Target: metal-sulfur cluster biosynthetic enzyme.

Target sequence: MITKEDVLKAIEDVKHPAIDLSLVELGIVKTVEVENNKVKIIFAFPFPNIPIADMLINSIKQPIIGLGAEYEDSIVMMTEEEKQRFLMLEQSAWKGM

Starting minibinder sequence: NEEEEAEIIRRIIAIIATLIKLIINLLIELIEELEREESEEGEELINWLQKIFAFLIRVHERLYALGYSLGDEEKFREYAREIIRLIIEFIRNQ

A model of the two together, with the target as the first chain:
Amino acid sequence: MITKEDVLKAIEDVKHPAIDLSLVELGIVKTVEVENNKVKIIFAFPFPNIPIADMLINSIKQPIIGLGAEYEDSIVMMTEEEKQRFLMLEQSAWKGM
Amino acid sequence: NEEEEAEIIRRIIAIIATLIKLIINLLIELIEELEREESEEGEELINWLQKIFAFLIRVHERLYALGYSLGDEEKFREYAREIIRLIIEFIRNQ
Repeated sequence: MITKEDVLKAIEDVKHPAIDLSLVELGIVKTVEVENNKVKIIFAFPFPNIPIADMLINSIKQPIIGLGAEYEDSIVMMTEEEKQRFLMLEQSAWKGM
Repeated sequence: NEEEEAEIIRRIIAIIATLIKLIINLLIELIEELEREESEEGEELINWLQKIFAFLIRVHERLYALGYSLGDEEKFREYAREIIRLIIEFIRNQ
């Protein structure tokens, strides 16, 4: 049986390609729900047209499918507070430095 | 007139954002190809391309917002300043 802890361990180190932080730390992975063998991920994005959204989603999806889980996701927009936190983290951990 | 000028600016921003997204996608493909080659020259180039890739992502995120803010001069100026700051920061760190 796949636990929430198994899922979190599989994805907690998945990093953003342009920011030196994980997608979990950035709040892009907002919610992880696990019921039996089904995993649902809620993604939160700071802007409506992220150019690499599919790449980010796939980087989370693939490890979860690798656990043998049934996978489902959905996308929401970050709240203003979440967006401001994201922007602070982006500035502090920007890889292009 | 102002309405026509705003529409022209919006179209220019959309064209630039579209071009940047195309460049980002090409950079992803190029970086992946260079990683498969595993050459020493390729490693240096990958490092440079990753810096450009990261920069373009940050600019693109704000360009879209800039285009949508044309009806609100205060927000438009705010996003424009942010993009200019990102460009200056990129230049200084090279």

All structures and binding outcomes here were computed, not measured.

## Trial 1: A54R + I57L

Both substitutions fell in binder helix 2. The starting design had no reliable placement on the target, so the contacts of A54 and I57 were unknown. When the pair was introduced, predicted binding improved. R54 lay against target A18 and K95 and hydrogen-bonded to the backbone of G96, while L57 packed on target I52. A polar anchor beside a hydrophobic contact probably helped seat the helix, though neither substitution could be credited alone. Both were carried forward.

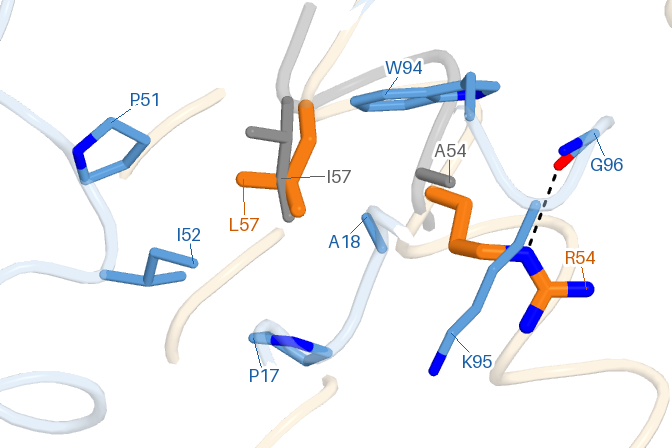
A54R + I57L near target A18, I52, K95 and G96, with old side chains gray, new ones orange and target residues blue. Dashes in these pictures mark polar contacts in a single prediction; the text counts only contacts that most of the models share.

## Trial 2: E61I

Binder E61, in helix 2, rested on target F47, with its negative charge close to that of target E90. After E61I, the binder showed a loss in predicted affinity relative to the best design so far. No dependable pose emerged. Removing the charge was not enough, perhaps because isoleucine branches near the backbone and fits differently from flexible glutamate. E61 stayed.

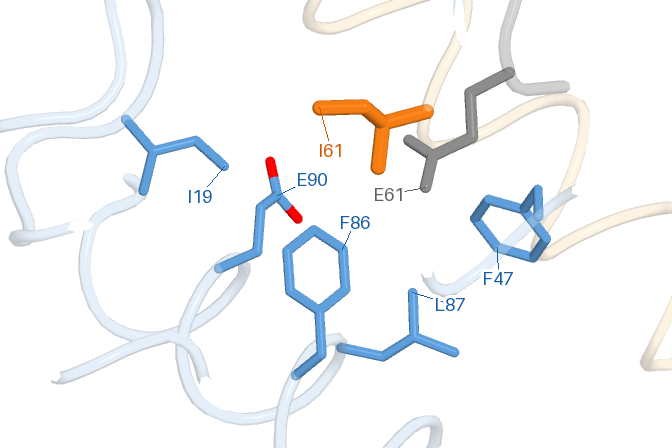
E61I beside target F47, L87 and E90.

## Trial 3: K21L + E61N

Binder K21, in helix 1, touched target P51, and binder E61 lay on target F47 near E90. Against the best design so far, K21L + E61N was at a large predicted disadvantage. The variant could not be placed with confidence and was dropped. Asparagine may have been too short and polar to cover F47, or leucine may have suited P51 less well than the long lysine chain.

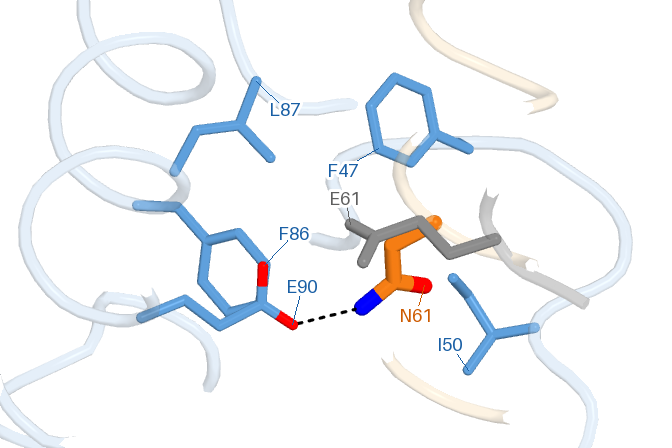
E61N with target F47, I50 and E90.

## Trial 4: E61Y

An aromatic ring replaced the binder glutamate that sat between target F47 and E90. Compared with the best design so far, E61Y was predicted to bind worse. Its position on the target was uncertain, leaving no evidence of stacking on F47. The rigid ring was possibly too bulky for the space, and it was not kept.

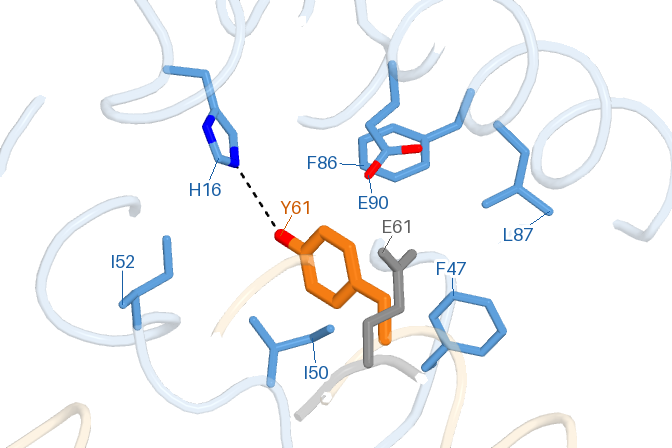
E61Y among target F47, F86, L87 and E90.

## Trial 5: I24L

Binder I24, in helix 1, packed against target P51. I24L was modeled, and it appeared to impair binding severely. No trustworthy contacts could be read. Since the two isomers are similarly hydrophobic, the loss suggested a problem of shape, with leucine carrying its branch farther out toward the target. I24 was retained.

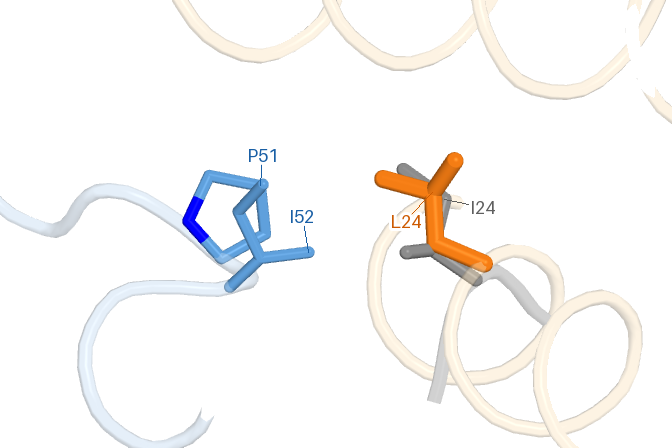
I24L next to target P51 and I52.

## Trial 6: L57W

Binder L57 made a hydrophobic contact from helix 2 to target I52. With L57W, the predicted association seemed to deteriorate sharply. The complex no longer had a well-defined arrangement. Tryptophan is also hydrophobic but much larger, and it probably could not fit where leucine had. L57 stayed.

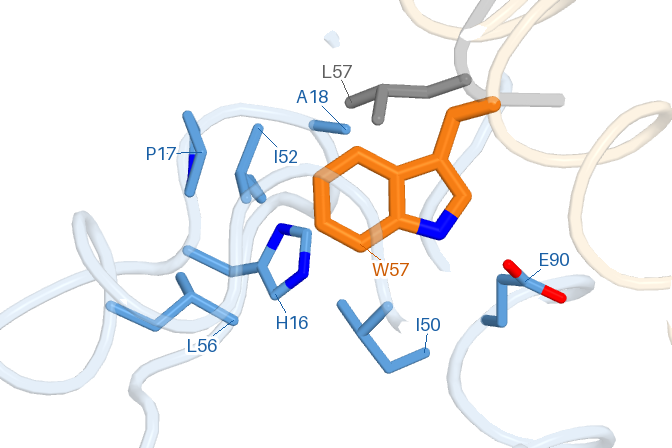
L57W with target P17, A18, I50 and I52.

## Trial 7: R54E + R58E + F90M

In binder helix 2, R54 engaged target A18, K95 and G96, and R58 lay on target W94. Binder F90, in helix 3, touched target M97. When the three substitutions were introduced, predicted binding was greatly weakened. No reliable pose remained, and the set was discarded. Glutamate cannot donate arginine's hydrogen bond to a backbone carbonyl or offer a cation to a tryptophan ring. Either loss may have mattered, as may the change at F90.

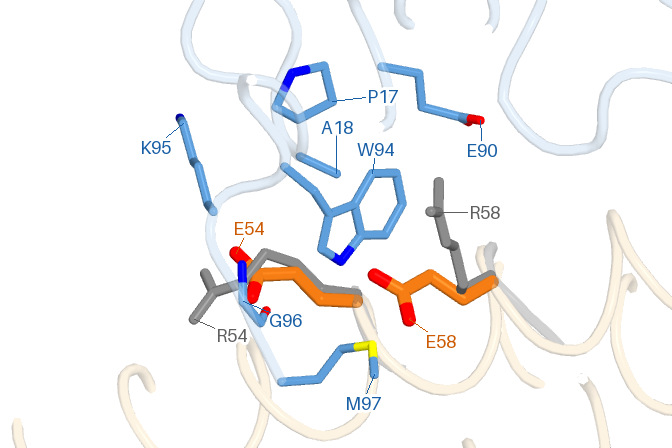
R54E + R58E laid onto the earlier design's pose, near target A18, W94, K95 and G96.

## Trial 8: F55V + L57V + E61D

Three binder residues in helix 2 were shortened: F55, L57 and E61, which touched target M97, I52 and F47, respectively. After these substitutions, the binder showed a large loss in computed affinity. Its contacts could not be assigned. Smaller side chains plausibly left gaps along the interface, and both valine and aspartate are relatively poor helix formers. None of the three was kept.

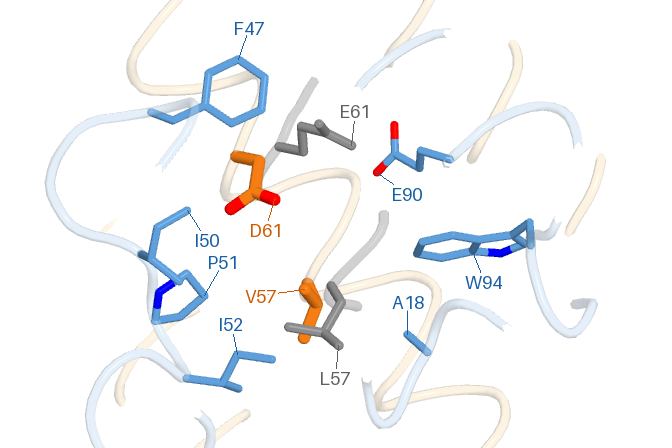
L57V + E61D with target F47, I52 and E90.

## Trial 9: E61K

This substitution reversed the charge of binder E61, which touched target F47 close to the acidic E90. In the predicted comparison, the best design so far held a wide advantage over E61K. The variant had no credible placement, so a salt bridge to E90 could not be established. Charge pairing alone apparently did not govern this position, and a charged amine may have been poorly accommodated beside F47. E61 again stayed.

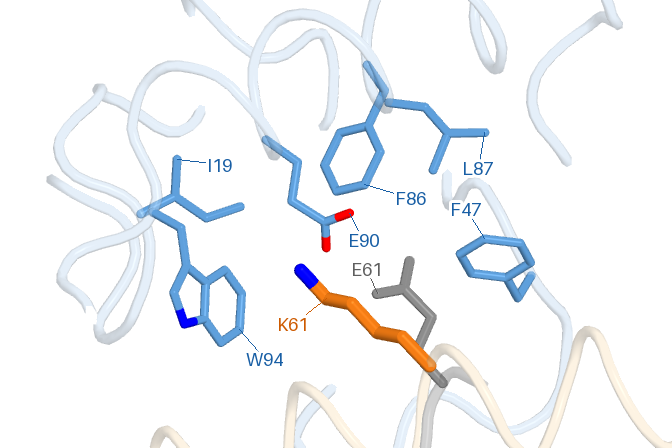
E61K laid onto the earlier design's pose, beside target F47, L87 and E90.

## Trial 10: L57K

Lysine replaced the binder leucine that rested on target I52. Relative to the best design so far, L57K was computed to be far worse. The binding geometry was unresolved. A likely cause was the cost of stripping water from a charged group at a hydrophobic contact. Together with L57W, this suggested that both size and polarity mattered here, and leucine was retained.

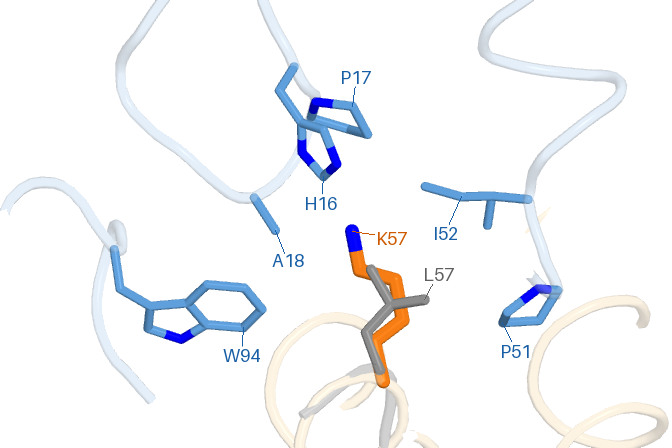
L57K laid onto the earlier design's pose, near target P17, A18 and I52.

## Trial 11: I24T + F55A

Binder I24 in helix 1 met target P51, and binder F55 in helix 2 met target M97. The modeled pair appeared to impair binding heavily. It gave no dependable complex and was set aside. Each substitution removed nonpolar surface from a different part of the interface, which probably explained the loss, although their shares could not be separated.

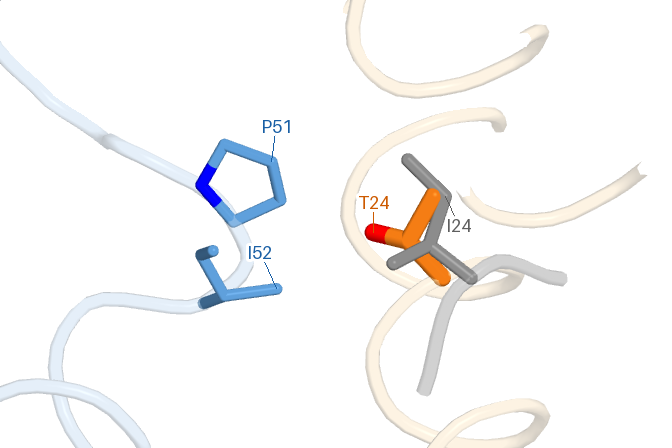
I24T beside target P51 and I52.

## Trial 12: F53R + L57A + R58Y

Along binder helix 2, F53 touched target P17 and I52, L57 shared I52, and R58 lay against target W94. With the three substitutions, the modeled association seemed to deteriorate greatly. The binder could not be positioned reliably. Adding a charge at 53 while truncating 57 may have dismantled the hydrophobic cover of I52, and the effect of R58Y was unknown. The best design so far was unchanged.

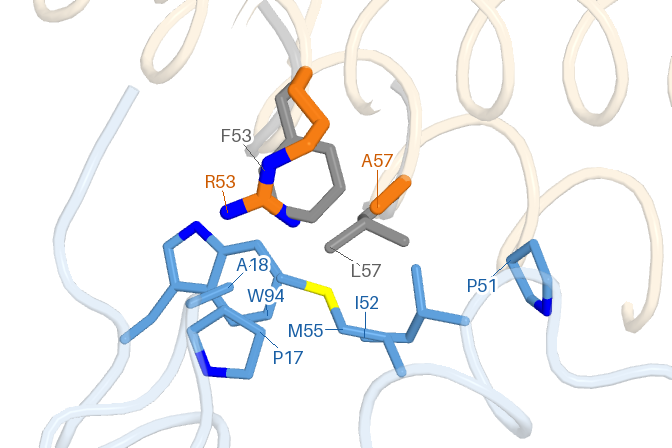
F53R + L57A laid onto the earlier design's pose, with target P17, P51 and I52.

## Trial 13: R54F + R58Q + H60Q

In binder helix 2, R54 contacted target A18, K95 and G96, R58 contacted target W94, and H60 contacted target P51. When these substitutions were introduced, predicted binding was much weakened. No clear pose was found, and the set was dropped. The phenylalanine side chain cannot hydrogen-bond to G96, which offered one explanation, but the glutamines may also have packed less well.

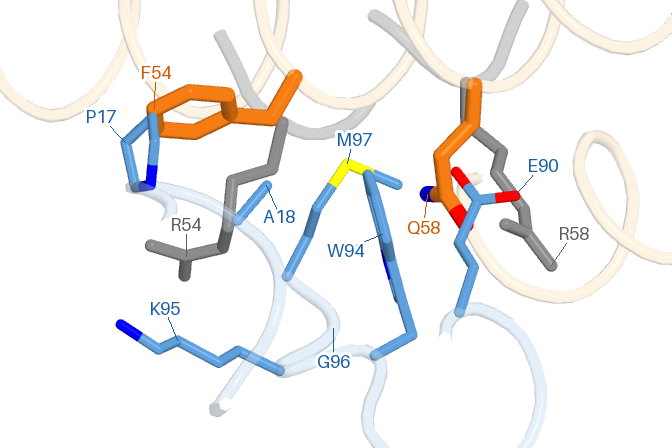
R54F + R58Q near target A18, W94, K95 and G96.

## Trial 14: Y64N

Binder Y64, in helix 2, packed on target loop residues P48 and N49. After Y64N, the binder showed a gain in predicted affinity over the best design so far. N64 only grazed those two residues, while binder Q94, at the C-terminus, gained a hydrogen bond to the backbone of target M97. The local contacts did not explain the gain, though removing the ring may have let the binder settle differently. Y64N was carried forward.

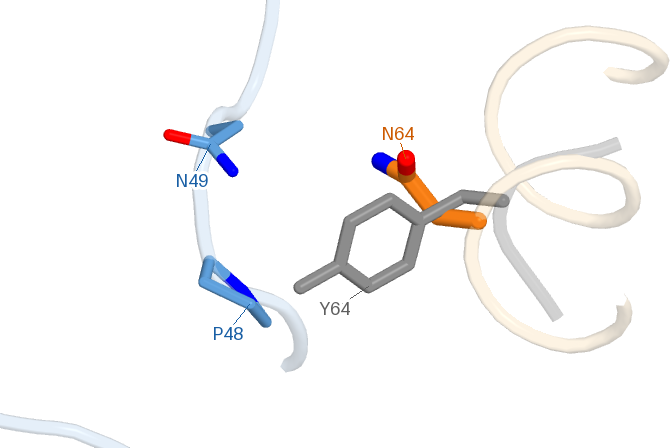
Y64N next to target P48 and N49.

## Trial 15: I24G

This substitution removed the helix 1 side chain of binder I24, which rested on target P51. Between I24G and the best design so far, the predicted advantage went to the latter. G24 made only a faint contact with target M55. Binder I20, F53 and N64 picked up target P51, M55 and F47, respectively, but binder K51 and Q94 lost their contacts with target M97. The binder seemed to have shifted without isoleucine's support, and glycine may also have loosened the helix. I24 stayed.

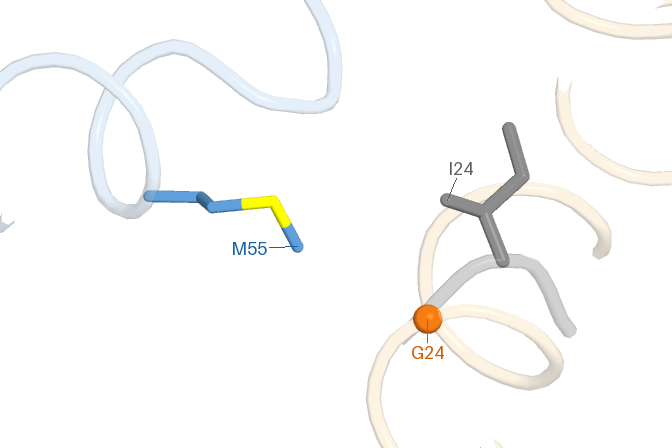
I24G near target M55, with the old binder laid onto the new pose.

## Trial 16: R62F

Binder R62, in helix 2, only brushed target E90. Against the best design so far, R62F was predicted to bind better. F62 had no persistent contact with the target, so the interface did not account for the result. An indirect effect on the binder's own packing was possible. R62F was kept.

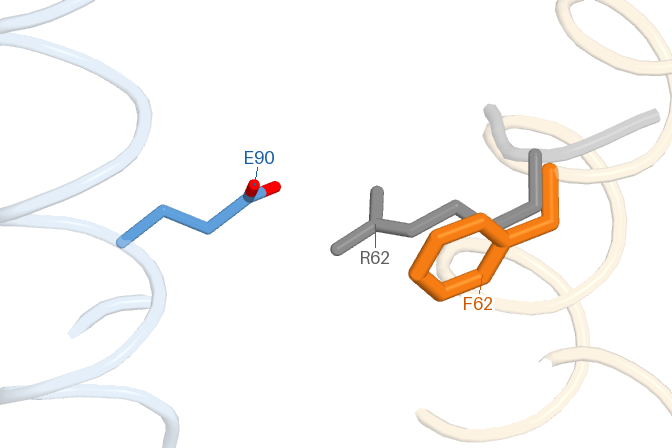
R62F with target E90.

## Trial 17: E38G + A65L + Y68E

Binder E38, in a loop, and A65, in helix 2, had no consistent target contacts, while Y68, farther along that helix, touched target P48. The three substitutions were modeled together and appeared to enhance binding. L65 and E68 both packed on target F47, and E68 formed a salt bridge with target K83. Binder H60 now reached target N49, and binder N64 packed on F47 and hydrogen-bonded to N49. G38 still made no lasting contact. Closer enclosure of F47 and the new charge pair probably helped, but no substitution was isolated. All three were carried forward.

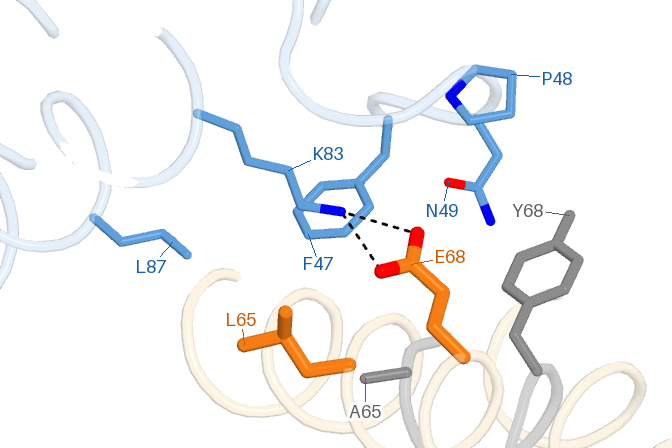
A65L + Y68E among target F47, P48, N49, K83 and L87.

## Trial 18: E61M

Binder E61 now touched target F47 and L87 and remained near the like-charged E90. With E61M, the predicted association seemed to improve. M61 packed on all three target residues. Binder L65 gained target L87 and binder L86 gained target W94, although the hydrogen bond from binder Q94 to target M97 was lost. Neutral, unbranched and flexible, methionine probably relieved the repulsion while fitting where isoleucine and tyrosine had not, though those were tried in an earlier design. E61M was kept.

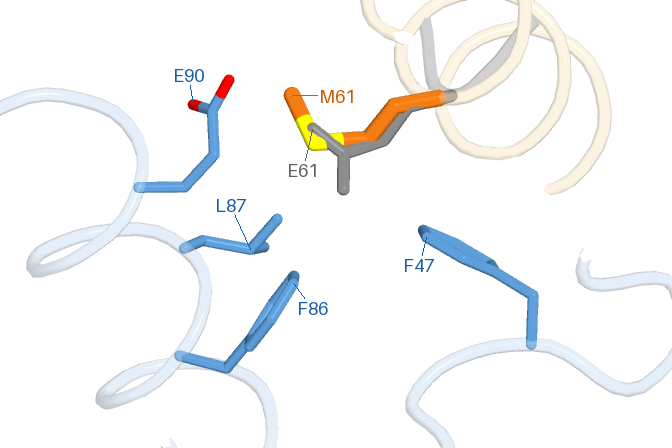
E61M beside target F47, F86, L87 and E90.

## Final design and what the predictions favor

The best design overall carried E38G + A54R + I57L + E61M + R62F + Y64N + A65L + Y68E. It was predicted to bind far better than the start, with a confidently modeled interface.

Final sequence: NEEEEAEIIRRIIAIIATLIKLIINLLIELIEELEREGSEEGEELINWLQKIFRFLLRVHMFLNLLGESLGDEEKFREYAREIIRLIIEFIRNQ

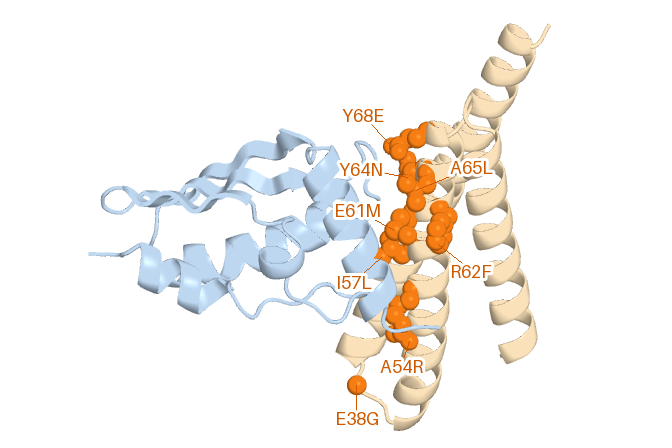
The whole final complex, with the target pale blue, the binder pale orange and side chains that differ from the start as orange spheres.

The predictions favor a largely hydrophobic interface carried by binder helix 2. F53 and a medium-sized aliphatic residue, L57, cover target I52, while flexible, neutral M61 and nonpolar L65 cover target F47 and L87. Polar binder residues flank this patch: R54 bonds to the backbone of target G96, R58 lies on target W94 and pairs with E90, N64 bonds to target N49, and E68 pairs with target K83. From helix 1, K21 and I24 meet target P51, as does H60 from helix 2, and I28 meets target M55. Binder K51, F55, L86 and F90 surround target M97. Single substitutions support the choices at 24, 57, 61 and 64, along with the unexplained preference for F62, while the rest depend on modeled contacts or grouped substitutions.

The predictions disfavor a bulky ring or a positive charge at binder position 57, isoleucine, tyrosine or lysine at 61, and leucine or glycine at 24. They also disfavor the combinations that replaced the interface arginines or shrank the hydrophobic side chains.